# Side-chain substitutions in a minibinder against a PEGA domain-containing protein

The target is a PEGA domain-containing protein from Halomonas aquamarina, possibly a single domain of it.

Target sequence: MSMSTKHFLFYDADGRITAQFSAPSARYARRQGQRYALASGHESAATHYVDVATRQVRAKRTLDIDQHVEGMTITLDGIPAGVTVATNGQQAVTDGTPLVVTYDLPGTYEIRLSGHIEYLDRVEEVTVDDA

Starting minibinder sequence: MEVSVPPPMDEDGIFDFKDFKDEFPKVERLRIRASKDGVRIEFSKGGDNFSRNIPAPNVKYPSVHLFLKKLLKLLD

Predicted starting complex, target first:
């Protein structure tokens, strides 16, 4: 007669959500032998993380990026370390210093920012011109 | 990301593996869906509904059978 469903998130040592799990009670989550947190059922690895110190599910924040374009170069400031950056077929991981990208040709490009535990993925659009 | 899973099942999502059914006789309506975004596993046991959604970066080899055994260890 279990008519209710409870929702859980499994997470790693850094708080990154590794799976969503639904079951009738917490004993099923406990038996997995993995870190877990109680959840509402709408959370995902893309939108949430677990604060490991408090074991509380938290919404990811929006990156607060300061963008500056000069000629063919864009500088993005405010990106924490550990963000995967992809643009124009190239990829790198940020180190907390300003991100500087120089393009070969004028045009509009996308800069994709992803993979940080605490921040939502984001796509910046930038137009560069040699004028 | 590529995940090795059986082909899509019928509407009930039950694998037609005799040995697998015998190993987990209380698991019903097992459905596995795999995509570039991850793996979703749904099943019933004793009238209760269970599901697990594993995003693509966290999907681990090996086979579907071993994957399900790991998930279902709570039946022990």

All structures and binding outcomes here come from computation, not experiment.

1. The binder receives glutamine in place of Arg31, in strand 1, and phenylalanine in place of Leu71, in helix 2. The old residues have no assignable contacts, because the starting design cannot be placed reliably on the target. If tested, the variant is predicted to come out far ahead, and it becomes the current lead. Phe71 rests against target Phe21 and Gln32, while Gln31 makes no lasting contact. The new ring plausibly anchors the helix, although neither substitution is tested alone.

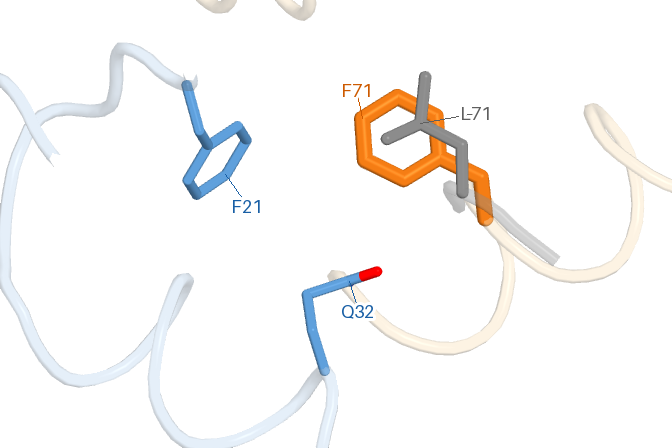
Phenylalanine in place of binder Leu71, with the old side chain gray, the new one orange, and target Phe21 and Gln32 blue. Here and below, any dashes link polar atoms that lie close in one sampled model; the description keeps to bonds found in a majority of the models.

2. Isoleucine goes in place of binder Leu74, a helix 2 residue lying against target Gln32. This is expected to weaken binding, so leucine stays. Ile74 reaches target Arg31 as well as Gln32, so the contacts do not explain the loss. One possible cost is that a side chain branched close to the backbone fits a helix less comfortably.

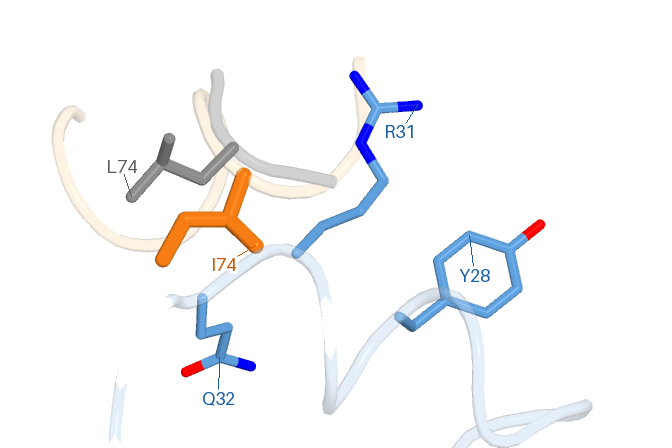
Isoleucine in place of binder Leu74, with target Tyr28, Arg31 and Gln32.

3. Strand 3 takes threonine in place of Arg52, which leans on target Phe10 and Phe21 and hydrogen-bonds to target Gln32 and Gln34. With this substitution, the complex is predicted to form less readily, and the current lead stands. Thr52 makes only a hydrogen bond to the backbone of target Gln20. It is probably too small and polar to cover the aromatic rings.

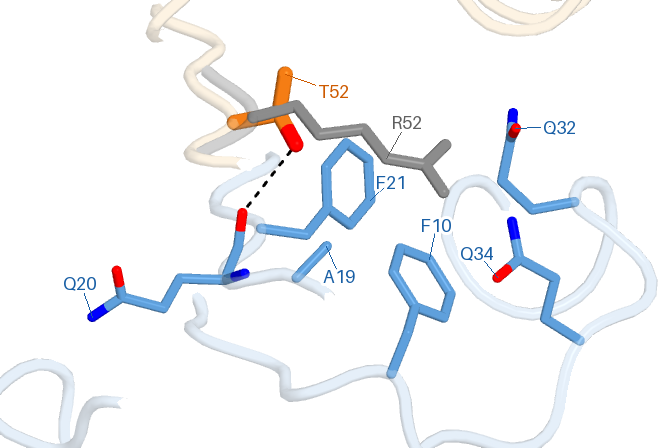
Threonine in place of binder Arg52, with target Phe10, Gln20, Phe21, Gln32 and Gln34.

4. This round puts tyrosine in place of Asn49, leucine in place of Phe50, glutamate in place of Ile54 and phenylalanine in place of Leu75. In strand 3, Phe50 covers target Ala23, Pro24 and Tyr28, while Asn49 and Ile54 only graze the target; loop residue Leu75 also meets target Tyr28. The resulting binder is predicted to grip far less firmly and is set aside. It has no dependable docked position. Losing the Phe50 ring may contribute, but the four effects cannot be separated.

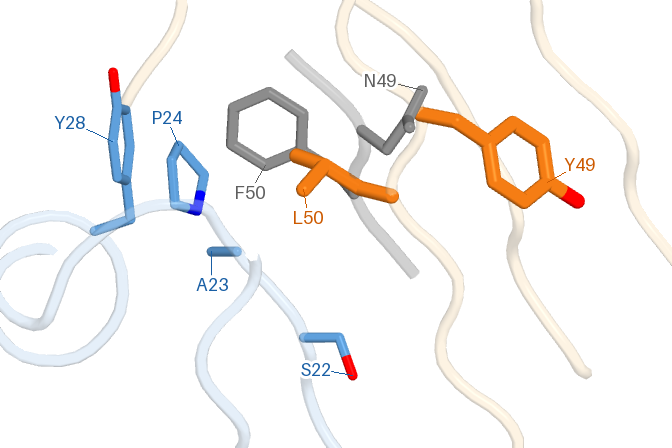
Leucine in place of binder Phe50 and tyrosine in place of Asn49, overlaid on the earlier pose beside target Ser22, Ala23, Pro24 and Tyr28.

5. Isoleucine goes in place of binder Arg52, the residue spanning target Phe10, Phe21, Gln32 and Gln34. The predicted binding outlook is positive, and this becomes the current lead. Ile52 touches only target Phe21, but other binder residues gain partners: Phe50 reaches target Phe21, Pro55 target Ala45, and Phe71 target Phe10. A compact nonpolar side chain apparently lets the surfaces close together, repaying the lost hydrogen bonds as threonine does not.

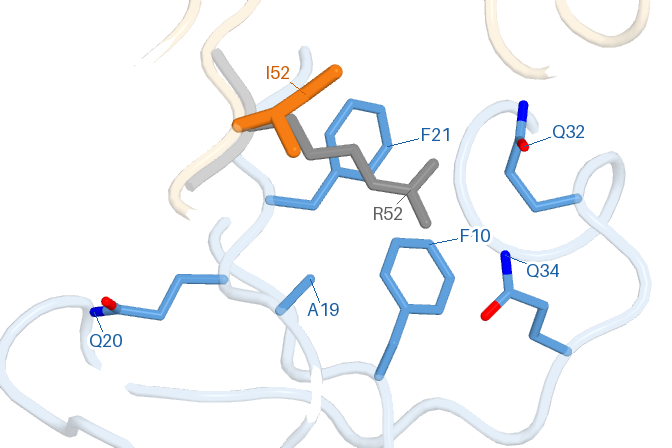
Isoleucine in place of binder Arg52, with target Phe10, Phe21, Gln32 and Gln34.

6. The binder takes tyrosine in place of Phe50, which covers target Phe21, Ala23, Pro24 and Tyr28, and aspartate in place of Asn58, a loop residue against target Thr18. In a test, this pair is expected to finish far behind the current lead, and it is dropped. Tyr50 loses target Tyr28, Asp58 has no stable partner, and binder Phe71 trades target Phe10 and Gln32 for Tyr28. The added hydroxyl may disturb the aromatic cluster, though the new charge could also matter.

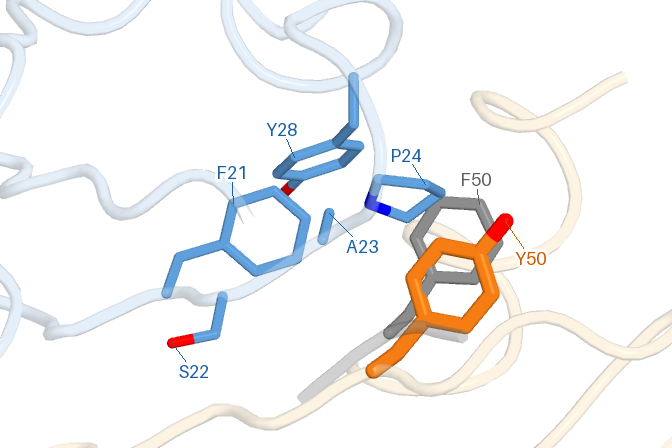
Tyrosine in place of binder Phe50, with target Phe21, Ala23, Pro24 and Tyr28.

7. Strand 3 receives methionine in place of Ser51 and threonine in place of Ile52. The serine hydrogen-bonds to target Ser22 through both backbone and side chain, and the isoleucine sits on target Phe21. The pair is expected to weaken binding and is not kept. Met51 preserves the backbone bond, but Thr52 only brushes the target, and binder Phe50 and Phe71 lose target Phe21 and Phe10, respectively. Round 3 makes threonine the likelier cause.

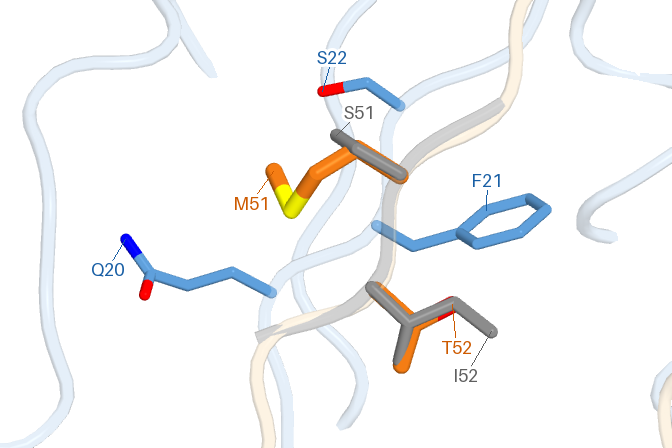
Methionine in place of binder Ser51 and threonine in place of Ile52, with target Gln20, Phe21 and Ser22.

8. Serine goes in place of binder Lys60, a loop residue with no regular target partner, and tyrosine in place of Leu74, which meets target Gln32. The modelled complex forms about as readily as before, and the current lead is retained. Ser60 remains unengaged, and Tyr74 skims target Arg31 and Gln32. The larger ring seems to find nothing useful to cover.

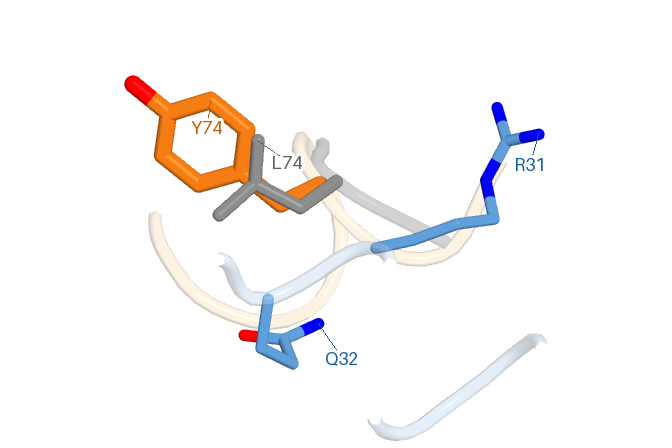
Tyrosine in place of binder Leu74, with target Arg31 and Gln32.

9. Strand 3 takes lysine in place of Asp48 and alanine in place of Pro55. The aspartate touches target Pro24 and hydrogen-bonds to target Tyr28; the proline lies against target Thr18 and Ala45. This binder is predicted to grip about as firmly as the current lead, which stays. Lys48 keeps both interactions despite its opposite charge, suggesting that a negative charge is not essential. Ala55 loses Ala45 but gains a backbone hydrogen bond with Thr18, perhaps an even trade.

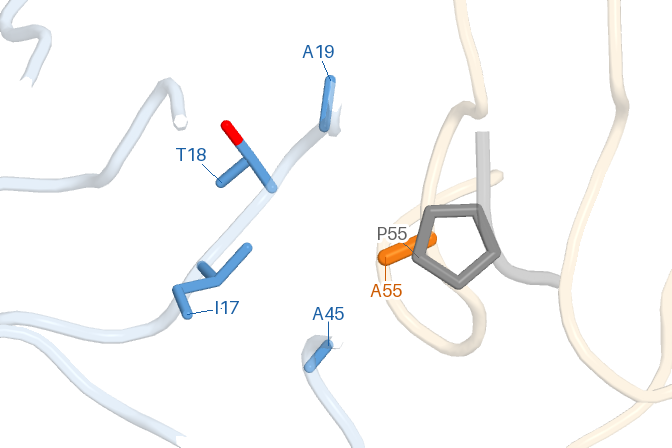
Alanine in place of binder Pro55, with target Ile17, Thr18, Ala19 and Ala45.

10. This round puts asparagine in place of binder Phe50, the ring reaching from target Phe21 to Tyr28, and tyrosine in place of Ser51, the partner of target Ser22. The computed outlook for binding is strongly negative, and neither is kept. The binder shifts: Asn50 hydrogen-bonds to target Ser22, Tyr51 spreads over target His7 and Gln20 through Ser22, and Phe71 loses target Phe10. These new contacts apparently cannot replace the earlier aromatic packing.

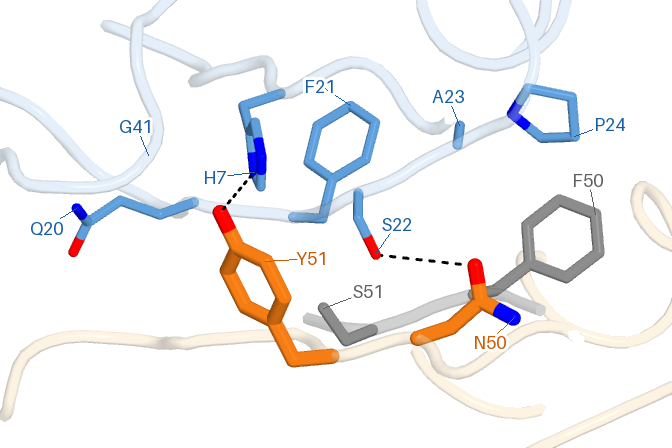
Tyrosine in place of binder Ser51 and asparagine in place of Phe50, with target His7 and Gln20 through Pro24.

11. Lysine goes in place of binder Asn53, which hydrogen-bonds to target Gln20 by backbone and side chain, and histidine in place of Phe71, which nestles against target Phe10, Phe21 and Gln32. If tested, the variant is predicted to trail the current lead, so it is set aside. Lys53 keeps the backbone bond but loses the other. His71 engages Gln32 and neither target ring, suggesting that it is too polar for this patch, although either loss could contribute.

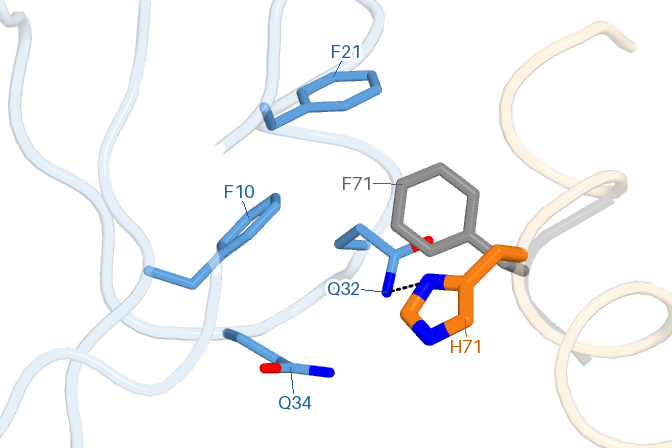
Histidine in place of binder Phe71, with target Phe10, Phe21, Gln32 and Gln34.

12. The binder receives proline in place of Phe50, valine in place of Ile52, glycine in place of Pro55 and lysine in place of Leu74. The first two old residues share target Phe21, the third meets target Thr18 and Ala45, and the fourth target Gln32. The set is expected to weaken binding greatly and is discarded. No reliable complex emerges. Proline lacks a backbone hydrogen-bond donor and glycine adds flexibility, so disruption of strand 3 is a reasonable guess.

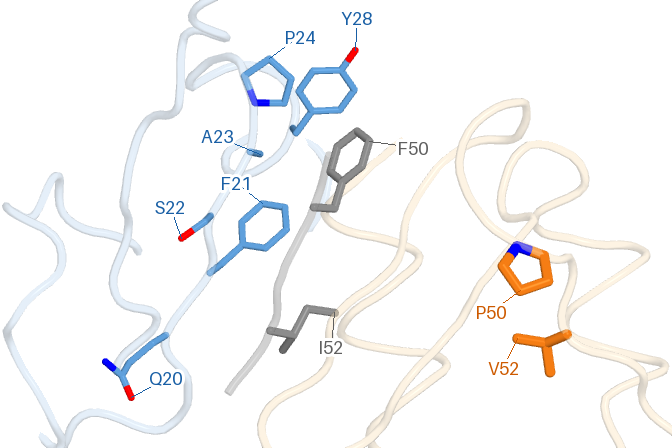
Proline in place of binder Phe50 and valine in place of Ile52, overlaid on the earlier pose beside target Gln20 through Pro24 and Tyr28.

13. Glutamate goes in place of binder Asp48, which contacts target Pro24 and Tyr28, and alanine in place of Asn58, which touches target Thr18. With both, the complex is predicted to form more readily, giving a new current lead. Glu48 keeps the aspartate's contacts and now lies against Tyr28 as well as hydrogen-bonding to it; Ala58 still meets Thr18. The extra methylene may supply useful reach, but alanine could share the credit.

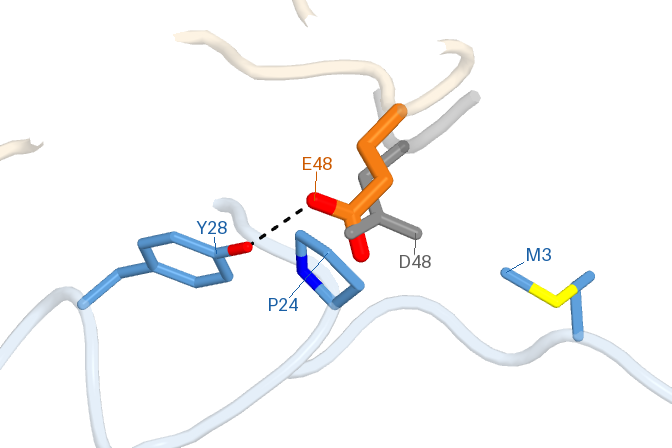
Glutamate in place of binder Asp48, with target Met3, Pro24 and Tyr28.

14. The binder takes tyrosine in place of Phe50 and serine in place of Phe71, the two rings that converge on target Phe21. Its predicted grip is far less firm, and both phenylalanines stay. The binder moves, with Tyr50 retaining only target Ala23 and Pro24, and Ser71 hydrogen-bonding to target Tyr28. Neither reaches Phe21, which suggests that the hydrophobic center of the interface has come apart.

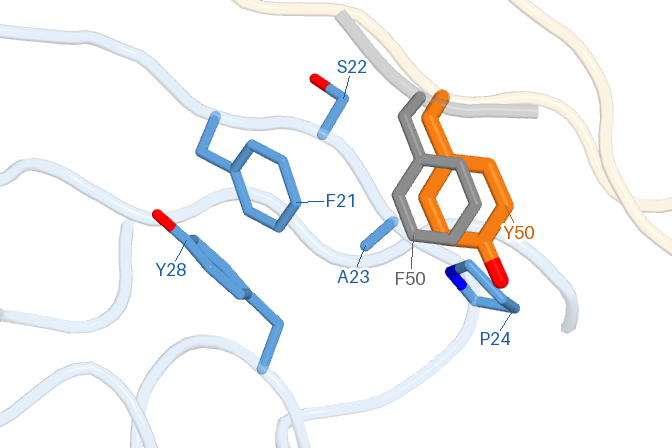
Tyrosine in place of binder Phe50, with target Phe21 through Pro24 and Tyr28.

15. This round puts aspartate in place of binder Glu48, glutamate in place of both Ser51 and Ile52, and isoleucine in place of Asp76. Glu48 meets target Pro24 and Tyr28, Ser51 pairs with target Ser22, Ile52 covers target Phe21, and the terminal Asp76 grazes target Arg31. The predicted outlook is strongly negative, and the current lead stands. The variant cannot be docked with confidence. Burying a charge against Phe21 is a likely penalty, though it is not isolated here.

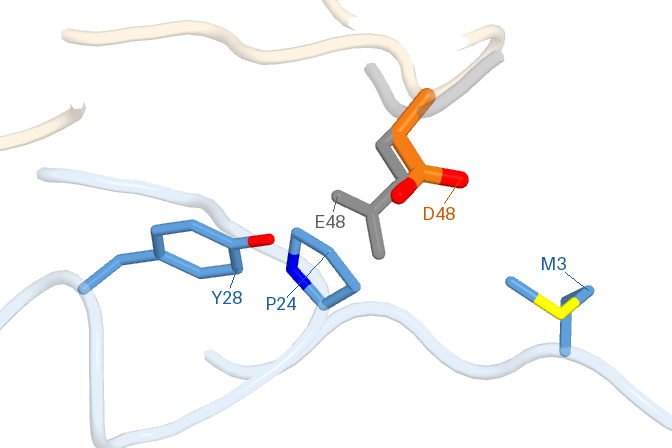
Aspartate in place of binder Glu48, overlaid on the earlier pose beside target Met3, Pro24 and Tyr28.

16. The binder receives serine in place of Lys18, leucine in place of Ile54, glutamine in place of Lys70 and isoleucine in place of Leu74. The lysines, in helices 1 and 2, have no persistent target contacts; Ile54 brushes target Thr18, and Leu74 meets target Gln32. If tested, this variant is expected to come out ahead, and it becomes the current lead. Leu54 settles on target Ala19 and Ile74 on target Arg31 and Gln32, while Ser18 and Gln70 stay unengaged. Binder Ala58 loses Thr18, and binder Leu75 loses a backbone hydrogen bond to Arg31. Since Ile74 alone is unfavorable in round 2, the gain probably comes from the other substitutions or its altered surroundings.

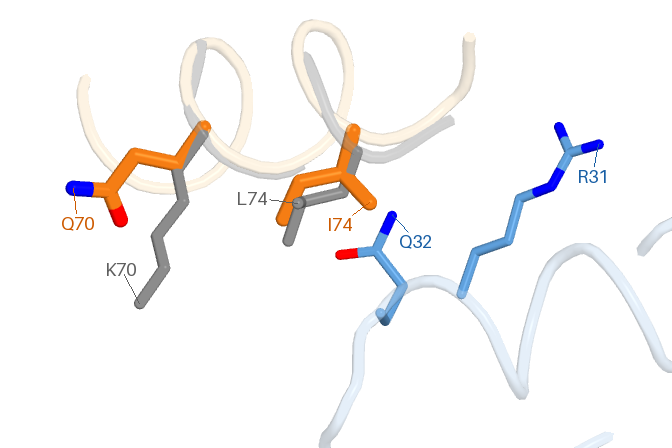
Isoleucine in place of binder Leu74 and glutamine in place of Lys70, with target Arg31 and Gln32.

17. Glutamine goes in place of binder Glu48, which rests on target Pro24 and Tyr28 and hydrogen-bonds to the latter. This is expected to leave binding about as it is, and glutamate stays. Gln48 touches only Pro24, while binder Ser51 gains a hydrogen bond to target Ser22. Either that bond compensates, or the link from position 48 to Tyr28 contributes little.

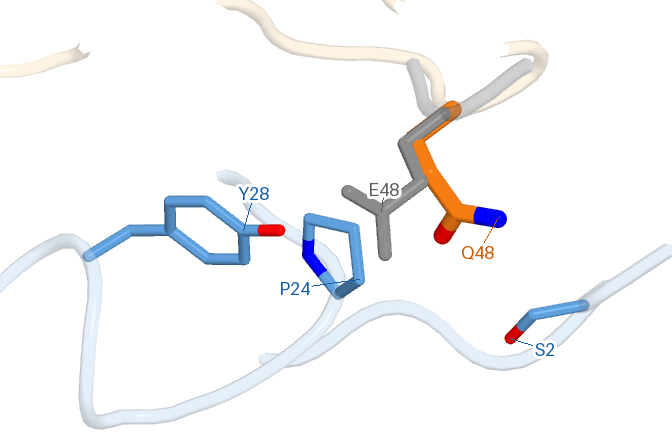
Glutamine in place of binder Glu48, with target Ser2, Pro24 and Tyr28.

The best design overall is that of round 16, which has a confidently modelled interface and is predicted to bind far better than the start. It carries Ser18, Gln31, Glu48, Ile52, Leu54, Ala58, Gln70, Phe71 and Ile74.

Final sequence: MEVSVPPPMDEDGIFDFSDFKDEFPKVERLQIRASKDGVRIEFSKGGENFSINLPAPAVKYPSVHLFLKQFLKILD

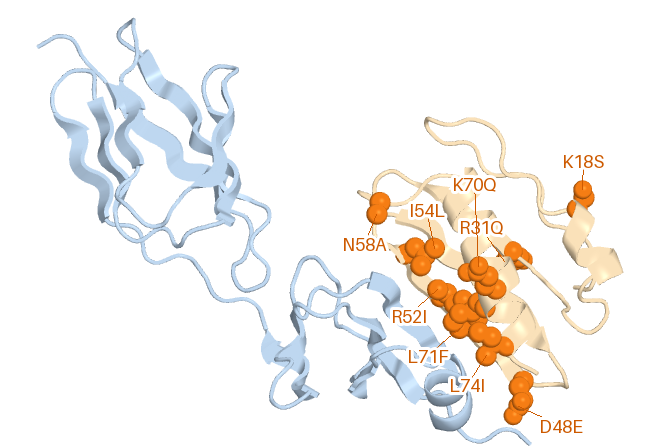
The whole final complex, with the target pale blue, the binder pale orange and side chains that differ from the start as orange spheres.

The predictions favor a binder that pairs a strand with the target and gathers nonpolar side chains around target Phe21. Binder Ser51 and Asn53 supply the backbone pairing, with target Ser22 and Gln20. Phenylalanines at binder positions 50 and 71 and isoleucine at 52 form the hydrophobic center, with the rings extending to target Tyr28 and Phe10, respectively. Of these three preferences, only that at position 52 rests on single substitutions.

Around this center, binder Leu54, Pro55, Ile74 and Leu75 add nonpolar packing, and the edges appear more forgiving. Position 48 accepts long polar side chains of differing charge, and variants with alanine at 55 or tyrosine at 74 hold level. The predictions disfavor threonine at 52. On the less direct evidence of combined substitutions, they also argue against glutamate at 52, polar residues at 71, strand-breaking residues in the paired strand, and replacing Phe50, even with tyrosine.